# A nanobody against the strands and loops of a DUF6984 protein

The surface this nanobody covers is a set of strands and neighbouring loops, where acidic side chains mix with hydrophobic ones. It belongs to a DUF6984 family protein from Achromobacter. All structures and binding effects described here are computed predictions, not measurements.

Target sequence: MMRKLRAAEIGFLKKMIECSGCERKISWPLEDLLVEEMDDGDMGSLSFVSEKSCRALGEDIAKTEFFDKDGILVLVTLSLDNYGDLFEMDVWKTDFSRLIAFPIV

Starting nanobody: QVQLVQSGGGLVQAGGSLRLSCAASVRDFSIYYFGWYRQAPGKQRELVADITTRGTTIYADSGKGRFTISRDNAKNTVYLQMNRLKPEDTAVYYCHARLKFSIEDHAWGQGTQVTVSS

The two are predicted to dock like this:
Amino acid sequence: MMRKLRAAEIGFLKKMIECSGCERKISWPLEDLLVEEMDDGDMGSLSFVSEKSCRALGEDIAKTEFFDKDGILVLVTLSLDNYGDLFEMDVWKTDFSRLIAFPIV
Amino acid sequence: QVQLVQSGGGLVQAGGSLRLSCAASVRDFSIYYFGWYRQAPGKQRELVADITTRGTTIYADSGKGRFTISRDNAKNTVYLQMNRLKPEDTAVYYCHARLKFSIEDHAWGQGTQVTVSS
């Protein structure tokens, strides 16, 4: 089910992109992008919607980690597709439980 | 289904180095994320390092700057190079394989003991 990014997701993504130095590779604005929540056990992984044909995973452009509100380490990787558009945000909570919240940036 | 067989480990003096190996029996090694976790007696299993399908690495603070995760897609093997080992690195180390977006398709290696004497 497609939706827009939530405010916390936008803030988190902006920080990831800024820290990576890849602002010029990414289409703006994030507020207009559509995402789908992935079936990952509610860890918060997102797939970015595109109408382009023959999409495939391209490069990872950013990574970070944070501790969730329960103290569990969470790993995040942001990737582009083969067109250079945002593809996926992979969120992996390292005890396999659901994500409580993205951090406030 | 992924089977992971670990090798390496053992006893080493503080300041020494070890390389752990994890051989994966899989049809397509390239689509898996791999990680190394460790568990000391009386502690919960904790992440040490993670590596993406594209080779991007993430390290927990405990081993950052000392440990290096790598993958060799030609040999279907994941490595953890551990340098400047400390007694607090003593633990059972486990390799882990997961598919992106498939929480139920993951596997653990059998574990290998690393003991660092001072």
């Amino acid at each position: 089910m497609m939706r827009k990014l939530r405010a916390a997701e936008i803030g988190f993504l902006k920080k990831m992109i800024e820290c990576s130095g890849c602002e010029r590779k990414i289409s703006w604005p994030l507020e207009d992008l559509l995402v789908e929540e992935m079936d990952d056990g509610d860890m918060g992984s997102l797939s970015f919607v595109s109408e382009k044909s023959c999409r495939a995973l391209g490069e990872d452009i950013a990574k970070t980690e944070f501790f969730d509100k329960d103290g569990i380490l969470v790993l995040v990787t942001l990737s582009l597709d083969n067109y250079g558009d945002l593809f996926e945000m992979d969120v992996w909570k390292t005890d396999f439980s659901r994500l409580i919240a993205f951090p406030i940036v | 289904q992924v089977q992971l067989v670990q090798s390496g480990g053992g006893l080493v003096q503080a300041g020494g180095s070890l390389r752990l190996s994890c051989a994966a029996s899989v049809r397509d090694f390239s689509i898996y994320y791999f990680g190394w976790y460790r568990q000391a007696p009386g502690k919960q299993r904790e992440l040490v390092a993670d590596i993406t399908t594209r080779g991007t690495t993430i390290y927990a603070d405990s081993g950052k700057g000392r440990f290096t995760i790598s993958r060799d897609n030609a040999k279907n093997t994941v490595y953890l190079q551990m340098n400047r080992l400390k007694p607090e690195d003593t633990a059972v180390y486990y390799c882990h394989a997961r598919l992106k977006f498939s929480i139920e398709d993951h596997a653990w290696g059998q574990g290998t003991q690393v003991t660092v004497s001072s």

Numbering runs sequentially along each chain, without an antibody scheme. Each trial changes the parent, meaning the best design so far, and only a variant that outperforms it is carried forward.

## CDR2 beside target Asp60

Trial 1 combines R54N, T56H and T57Y, and underperforms the parent in silico. In the parent, binder Arg54 hydrogen-bonds to the backbone of target Gly58, Thr56 to target Asp60, and the Thr57 backbone to target Lys63. The variant cannot be placed reliably, perhaps because this network is disturbed.

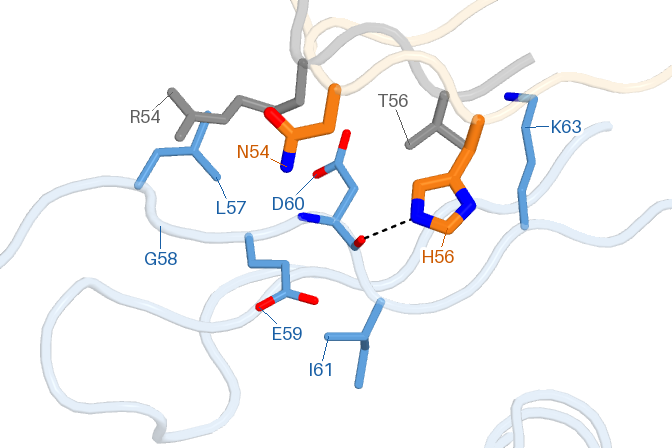
T56H and R54N near target Gly58, Asp60 and Lys63, with old side chains gray, new ones orange and target residues blue. Dashes in these pictures mark polar contacts in a single prediction; a bond that most other predictions lack is treated as absent in the text.

## CDR3 against the target's loops

With F101Y, trial 2 underperforms in silico. Binder Phe101 rests against target Met38, Ser45 and Glu88. Tyrosine adds only a hydroxyl, and without a dependable pose the loss goes unexplained.

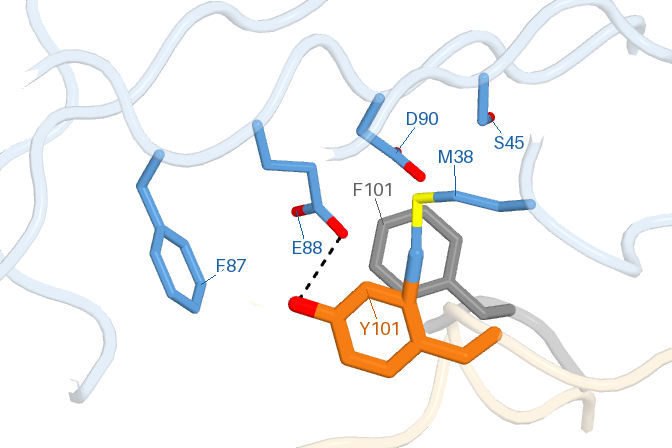
F101Y beside target Met38, Ser45 and Glu88.

Trial 3 pairs F101W with I103D and underperforms in silico. Binder Ile103 lies against target Met43 and Phe96. The variant's placement is uncertain, but a charge may suit those hydrophobic neighbours poorly, or the larger ring at 101 may crowd its site.

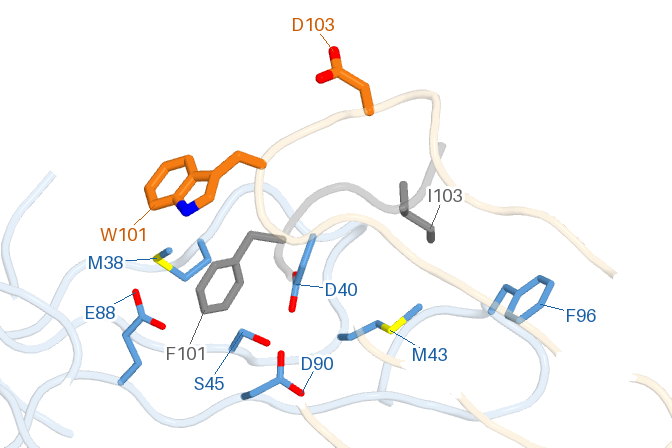
F101W and I103D laid onto the parent's pose, near target Met38, Met43 and Phe96.

H106M, in trial 4, underperforms in silico. It removes the binder histidine ring that touches target Phe96, and no trustworthy pose shows what methionine does instead.

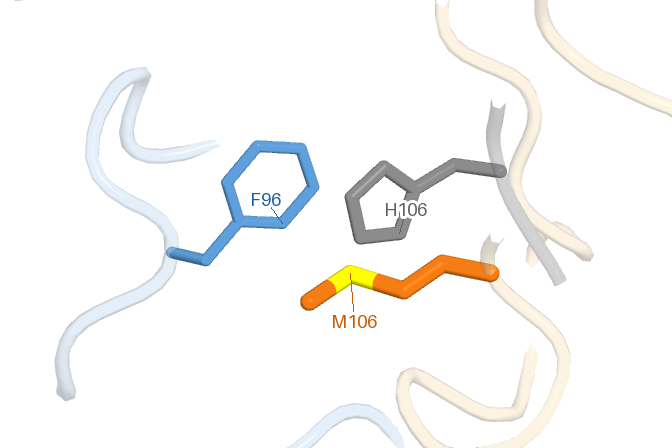
H106M beside target Phe96.

## Across the target's strands

Trial 5 joins I58L to F101Y and outperforms the parent in silico, so both changes carry forward. At binder position 58, leucine keeps isoleucine's contact with target Lys63 but trades Leu75 for Thr64 and Glu65. Binder Tyr101 retains the ring's packing and adds a hydrogen bond to target Glu88. Elsewhere, binder Asp50 gains a salt bridge to target Lys63, while framework Tyr37 loses its hydrogen bond to target Trp92. Since F101Y alone underperforms, Leu58 appears to make the difference when tyrosine is present.

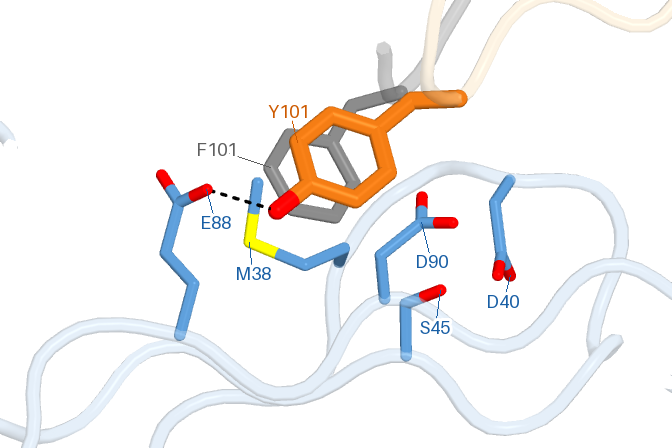
F101Y among target Met38, Ser45 and Glu88.

Trial 6, T52R, underperforms heavily in silico. Binder Thr52 hydrogen-bonds to target Asp60 and touches Lys63. The variant has no reliable placement, possibly because this parent cannot accommodate so long a side chain.

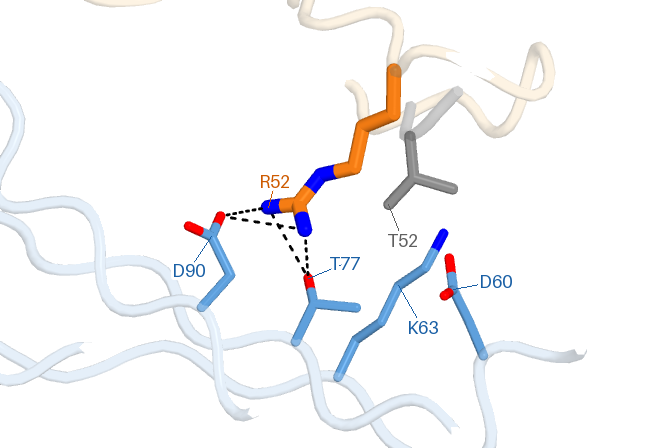
T52R near target Asp60, Lys63, Thr77 and Asp90.

R98W in trial 7 underperforms by a wide margin in silico. Arg98, in CDR3, forms a salt bridge with target Asp90 and lies against Trp92. Tryptophan offers packing surface but no charge, which may be why no convincing complex emerges.

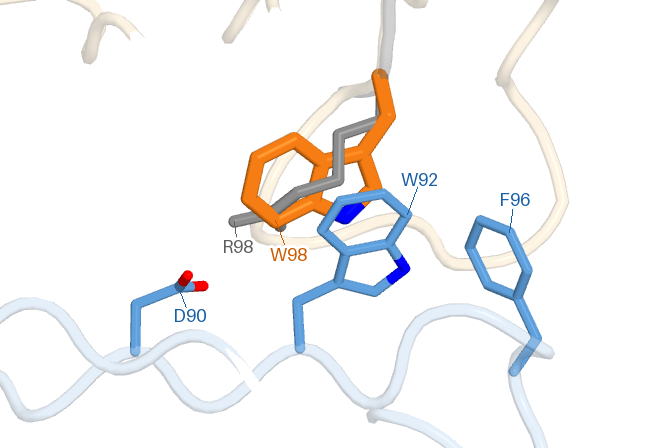
R98W laid onto the parent's pose, beside target Asp90 and Trp92.

Trial 8 brings Y33K, T53S and L58H, which together outperform the parent in silico and are kept. In CDR1, Tyr33 only grazes the target, whereas Lys33 forms salt bridges with target Glu88 and Asp90. Binder His58 regains target Leu75 and hydrogen-bonds to Glu65 and Thr77, which a leucine side chain cannot do. Binder position 53 just brushes target Leu57 with either residue. The bond from binder Tyr37 to target Trp92 returns, and binder Asp50 loses its salt bridge. Better pairing with the acidic strands plausibly helps, though no change is isolated.

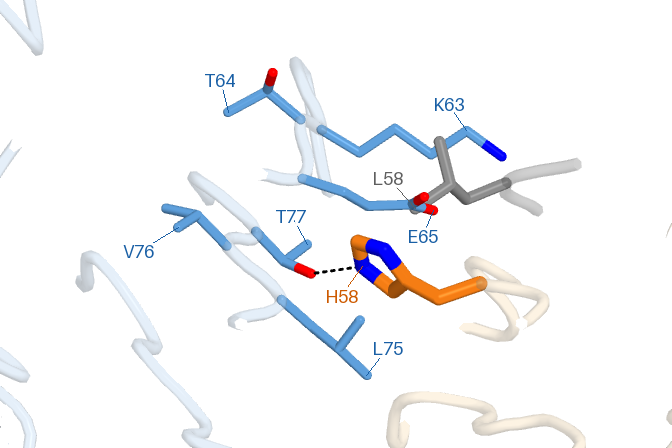
L58H among target Lys63, Glu65, Leu75 and Thr77.

## CDR2 and CDR3 around the target's acidic residues

Combining T56I and R98Y, trial 9 greatly underperforms in silico. Isoleucine lacks the hydroxyl that binder Thr56 offers target Asp60, and tyrosine lacks the charge that binder Arg98 offers target Asp90. Either loss could account for the uncertain pose.

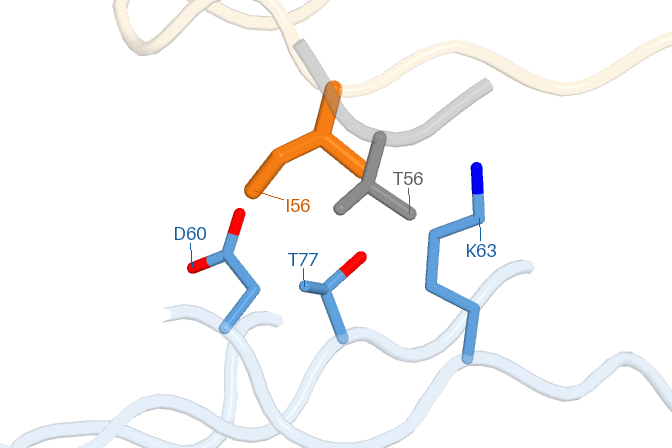
T56I near target Asp60, Lys63 and Thr77.

Trial 10 makes R54S alone and underperforms sharply in silico. Binder Ser54 hydrogen-bonds to target Asp60, but gives up arginine's packing against target Leu57 and Asp60 and its bond to the Gly58 backbone. Even with a new bond from binder Tyr37 to the target Thr94 backbone, serine apparently cannot make up for arginine's reach.

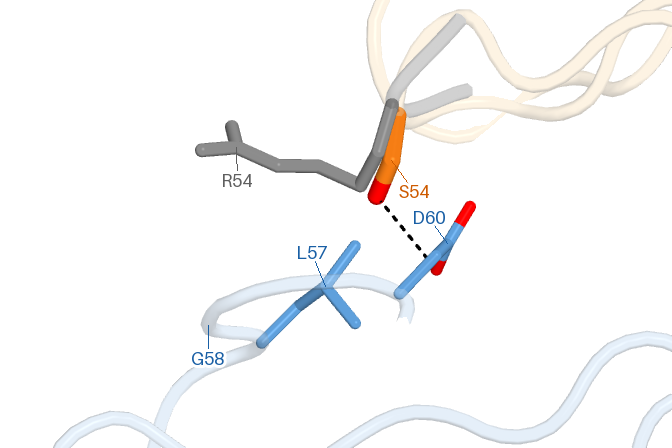
R54S beside target Leu57, Gly58 and Asp60.

In trial 11, D50L, T56I and Y59H together underperform severely in silico. Binder Asp50 touches target Leu75, Thr56 bonds to target Asp60, and Tyr59 scarcely reaches target Glu65. No dependable pose results. Losing the threonine hydroxyl is again a suspect, though the other changes may contribute.

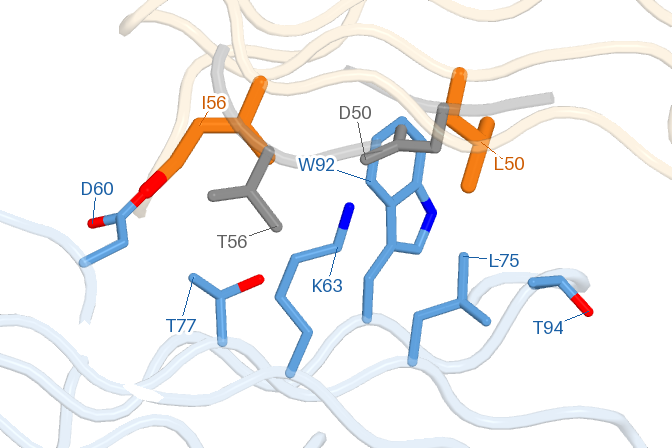
T56I and D50L near target Asp60, Lys63 and Leu75.

Trial 12, with S53V, R54N and K100L, strongly underperforms in silico. Its placement is unresolved. Binder Ser53 makes little contact, so the likelier costs are shortening Arg54 and removing the salt bridge from binder Lys100 to target Glu88.

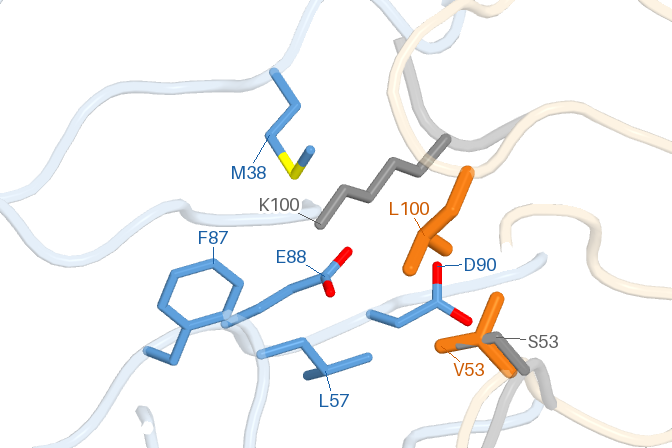
K100L and S53V laid onto the parent's pose, near target Met38, Leu57 and Glu88.

T57Y on its own underperforms in silico in trial 13. The binder's backbone hydrogen bond to target Lys63 survives, as main-chain contacts often do. However, framework Lys64 loses its salt bridge to target Glu65, suggesting an indirect cost.

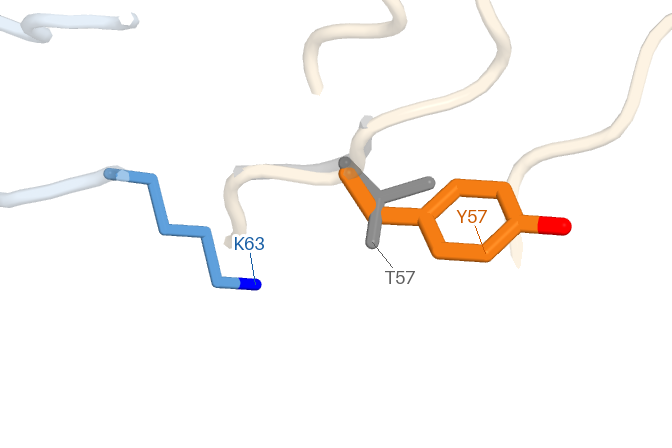
T57Y beside target Lys63.

Trial 14 introduces T56R and underperforms by a large margin in silico. Binder Thr56 sits among target Asp60, Lys63 and Thr77. Although arginine could pair with the aspartate, no reliable pose forms, perhaps because of crowding or repulsion from the lysine.

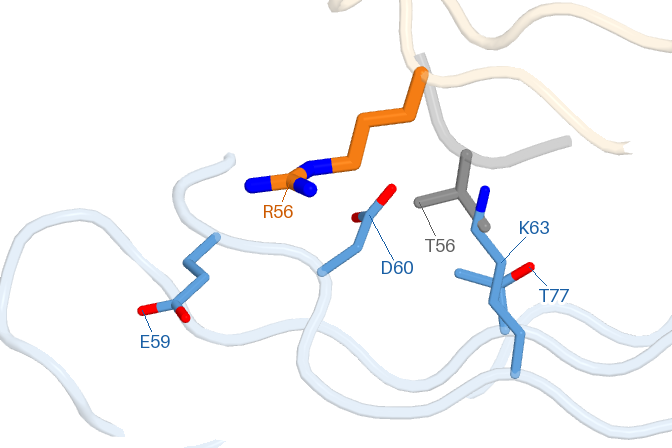
T56R near target Asp60, Lys63 and Thr77.

Y59K with R98W, trial 15, underperforms heavily in silico. Binder Tyr59 is peripheral, whereas Arg98 pairs with target Asp90. The complex is uncertain, but R98W alone has a similar effect on an earlier parent, making it the likelier cause.

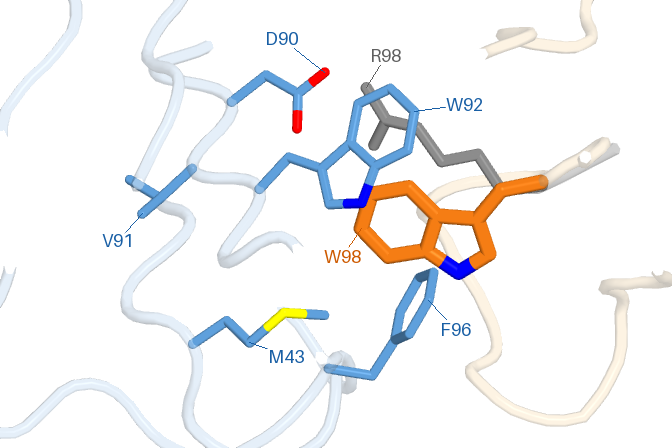
R98W near target Asp90, Trp92 and Phe96.

## CDR3 near target Phe96

Trial 16 revisits H106M, which outperforms the parent in silico and is retained. Here binder His106 touches target Trp92, while Met106 reaches both Trp92 and Phe96. A flexible, nonpolar chain plausibly suits these two rings. The contrast with trial 4 suggests that its value depends on the intervening changes.

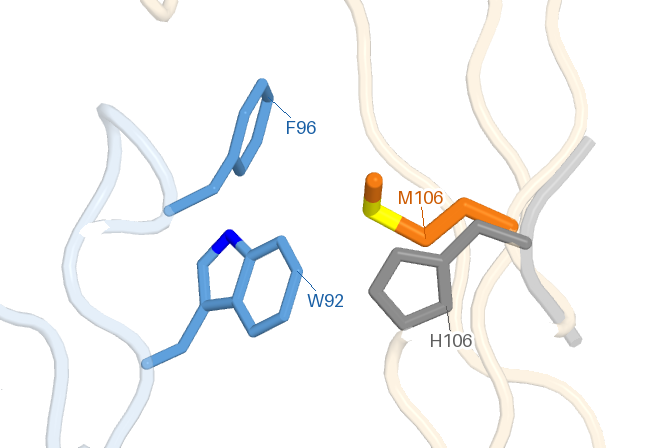
H106M beside target Trp92 and Phe96.

In trial 17, I103R roughly matches the parent in silico and is not kept. Binder Ile103 touches target Phe96, whereas Arg103 lies against target Asp40 and Gly41 and hydrogen-bonds to the Asp40 backbone. Binder Met106 also loses target Phe96, so gains and losses may cancel.

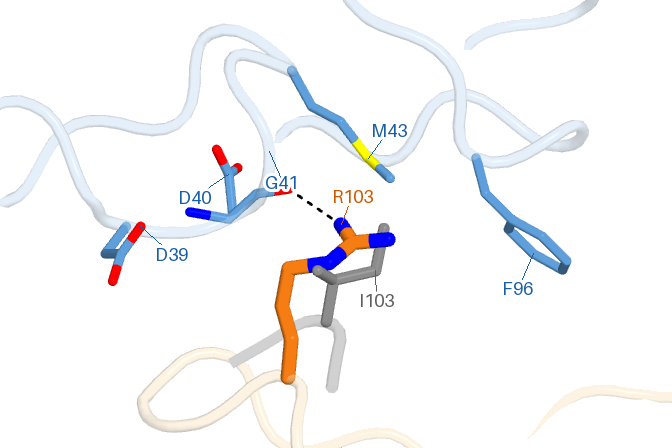
I103R near target Asp40, Gly41 and Phe96.

## CDR2 over target Leu75 and Thr77

Trial 18 combines T52R, H58F and I103R, outperforms in silico and becomes the parent. Binder Arg52 exchanges threonine's bond to target Asp60 for a salt bridge with Asp90 and hydrogen bonds to Thr77 and the backbones of Leu75 and Asp90. Binder Phe58 gives up histidine's hydrogen bonds and rests on target Lys63, Leu75 and Thr77. Binder Arg103 again reaches the backbone of target Asp40. Given trial 6, Arg52 seems to need suitable surroundings, which Phe58 or earlier changes might provide.

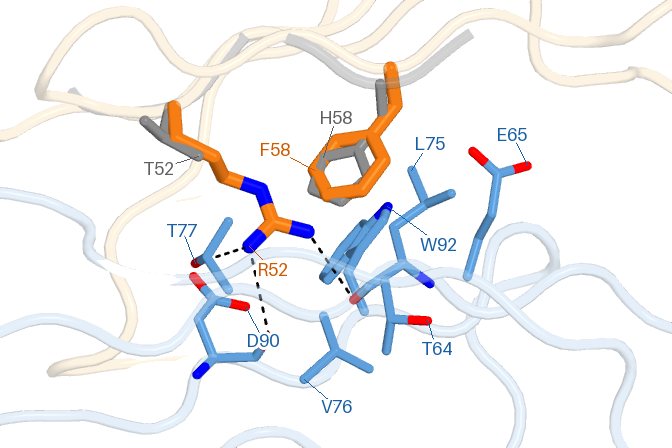
H58F and T52R near target Leu75, Thr77 and Asp90.

Trial 19, T56K, greatly underperforms in silico. Lysine replaces the binder threonine bonded to target Asp60, and the variant cannot be positioned with confidence. As with arginine, a long cation may fit poorly beside target Lys63.

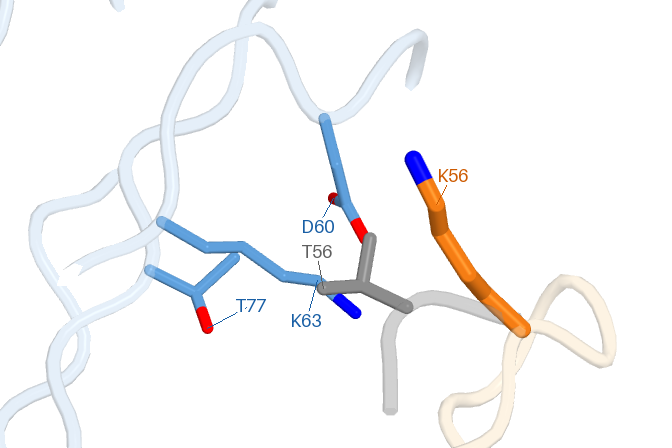
T56K near target Asp60, Lys63 and Thr77.

## The whole interface

The best design comes from trial 18. It far outperforms the start in silico, has a confidently predicted interface, and carries Y33K, T52R, T53S, I58F, F101Y, I103R and H106M.

Final nanobody: QVQLVQSGGGLVQAGGSLRLSCAASVRDFSIYKFGWYRQAPGKQRELVADIRSRGTTFYADSGKGRFTISRDNAKNTVYLQMNRLKPEDTAVYYCHARLKYSREDMAWGQGTQVTVSS

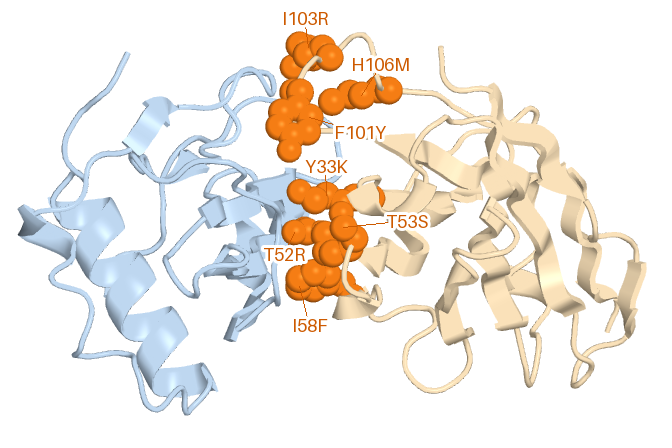
The final complex, with the target pale blue, the binder pale orange and side chains that differ from the start as orange spheres.

The predictions favor positive side chains around target Asp90, supplied by binder Lys33, Arg52, Arg98 and Lys100, with Lys100 and Arg103 also reaching target Asp40. They favor aromatic or nonpolar cover for target Trp92 and Phe96, from binder Tyr37, His96, Met106 and Trp108, and a ring at binder position 58 over target Leu75. Beside target residues 57 to 63, they favor the binder's long Arg54, its small, hydroxyl-bearing Thr56, and Thr57 for the backbone bond.

They disfavor shortening binder Arg54, putting an aromatic residue at 98, or placing anything bulky or positively charged at 56. Changes at binder positions 52, 101 and 106 appear to depend on the rest of the design, so they are worth retesting whenever the parent changes.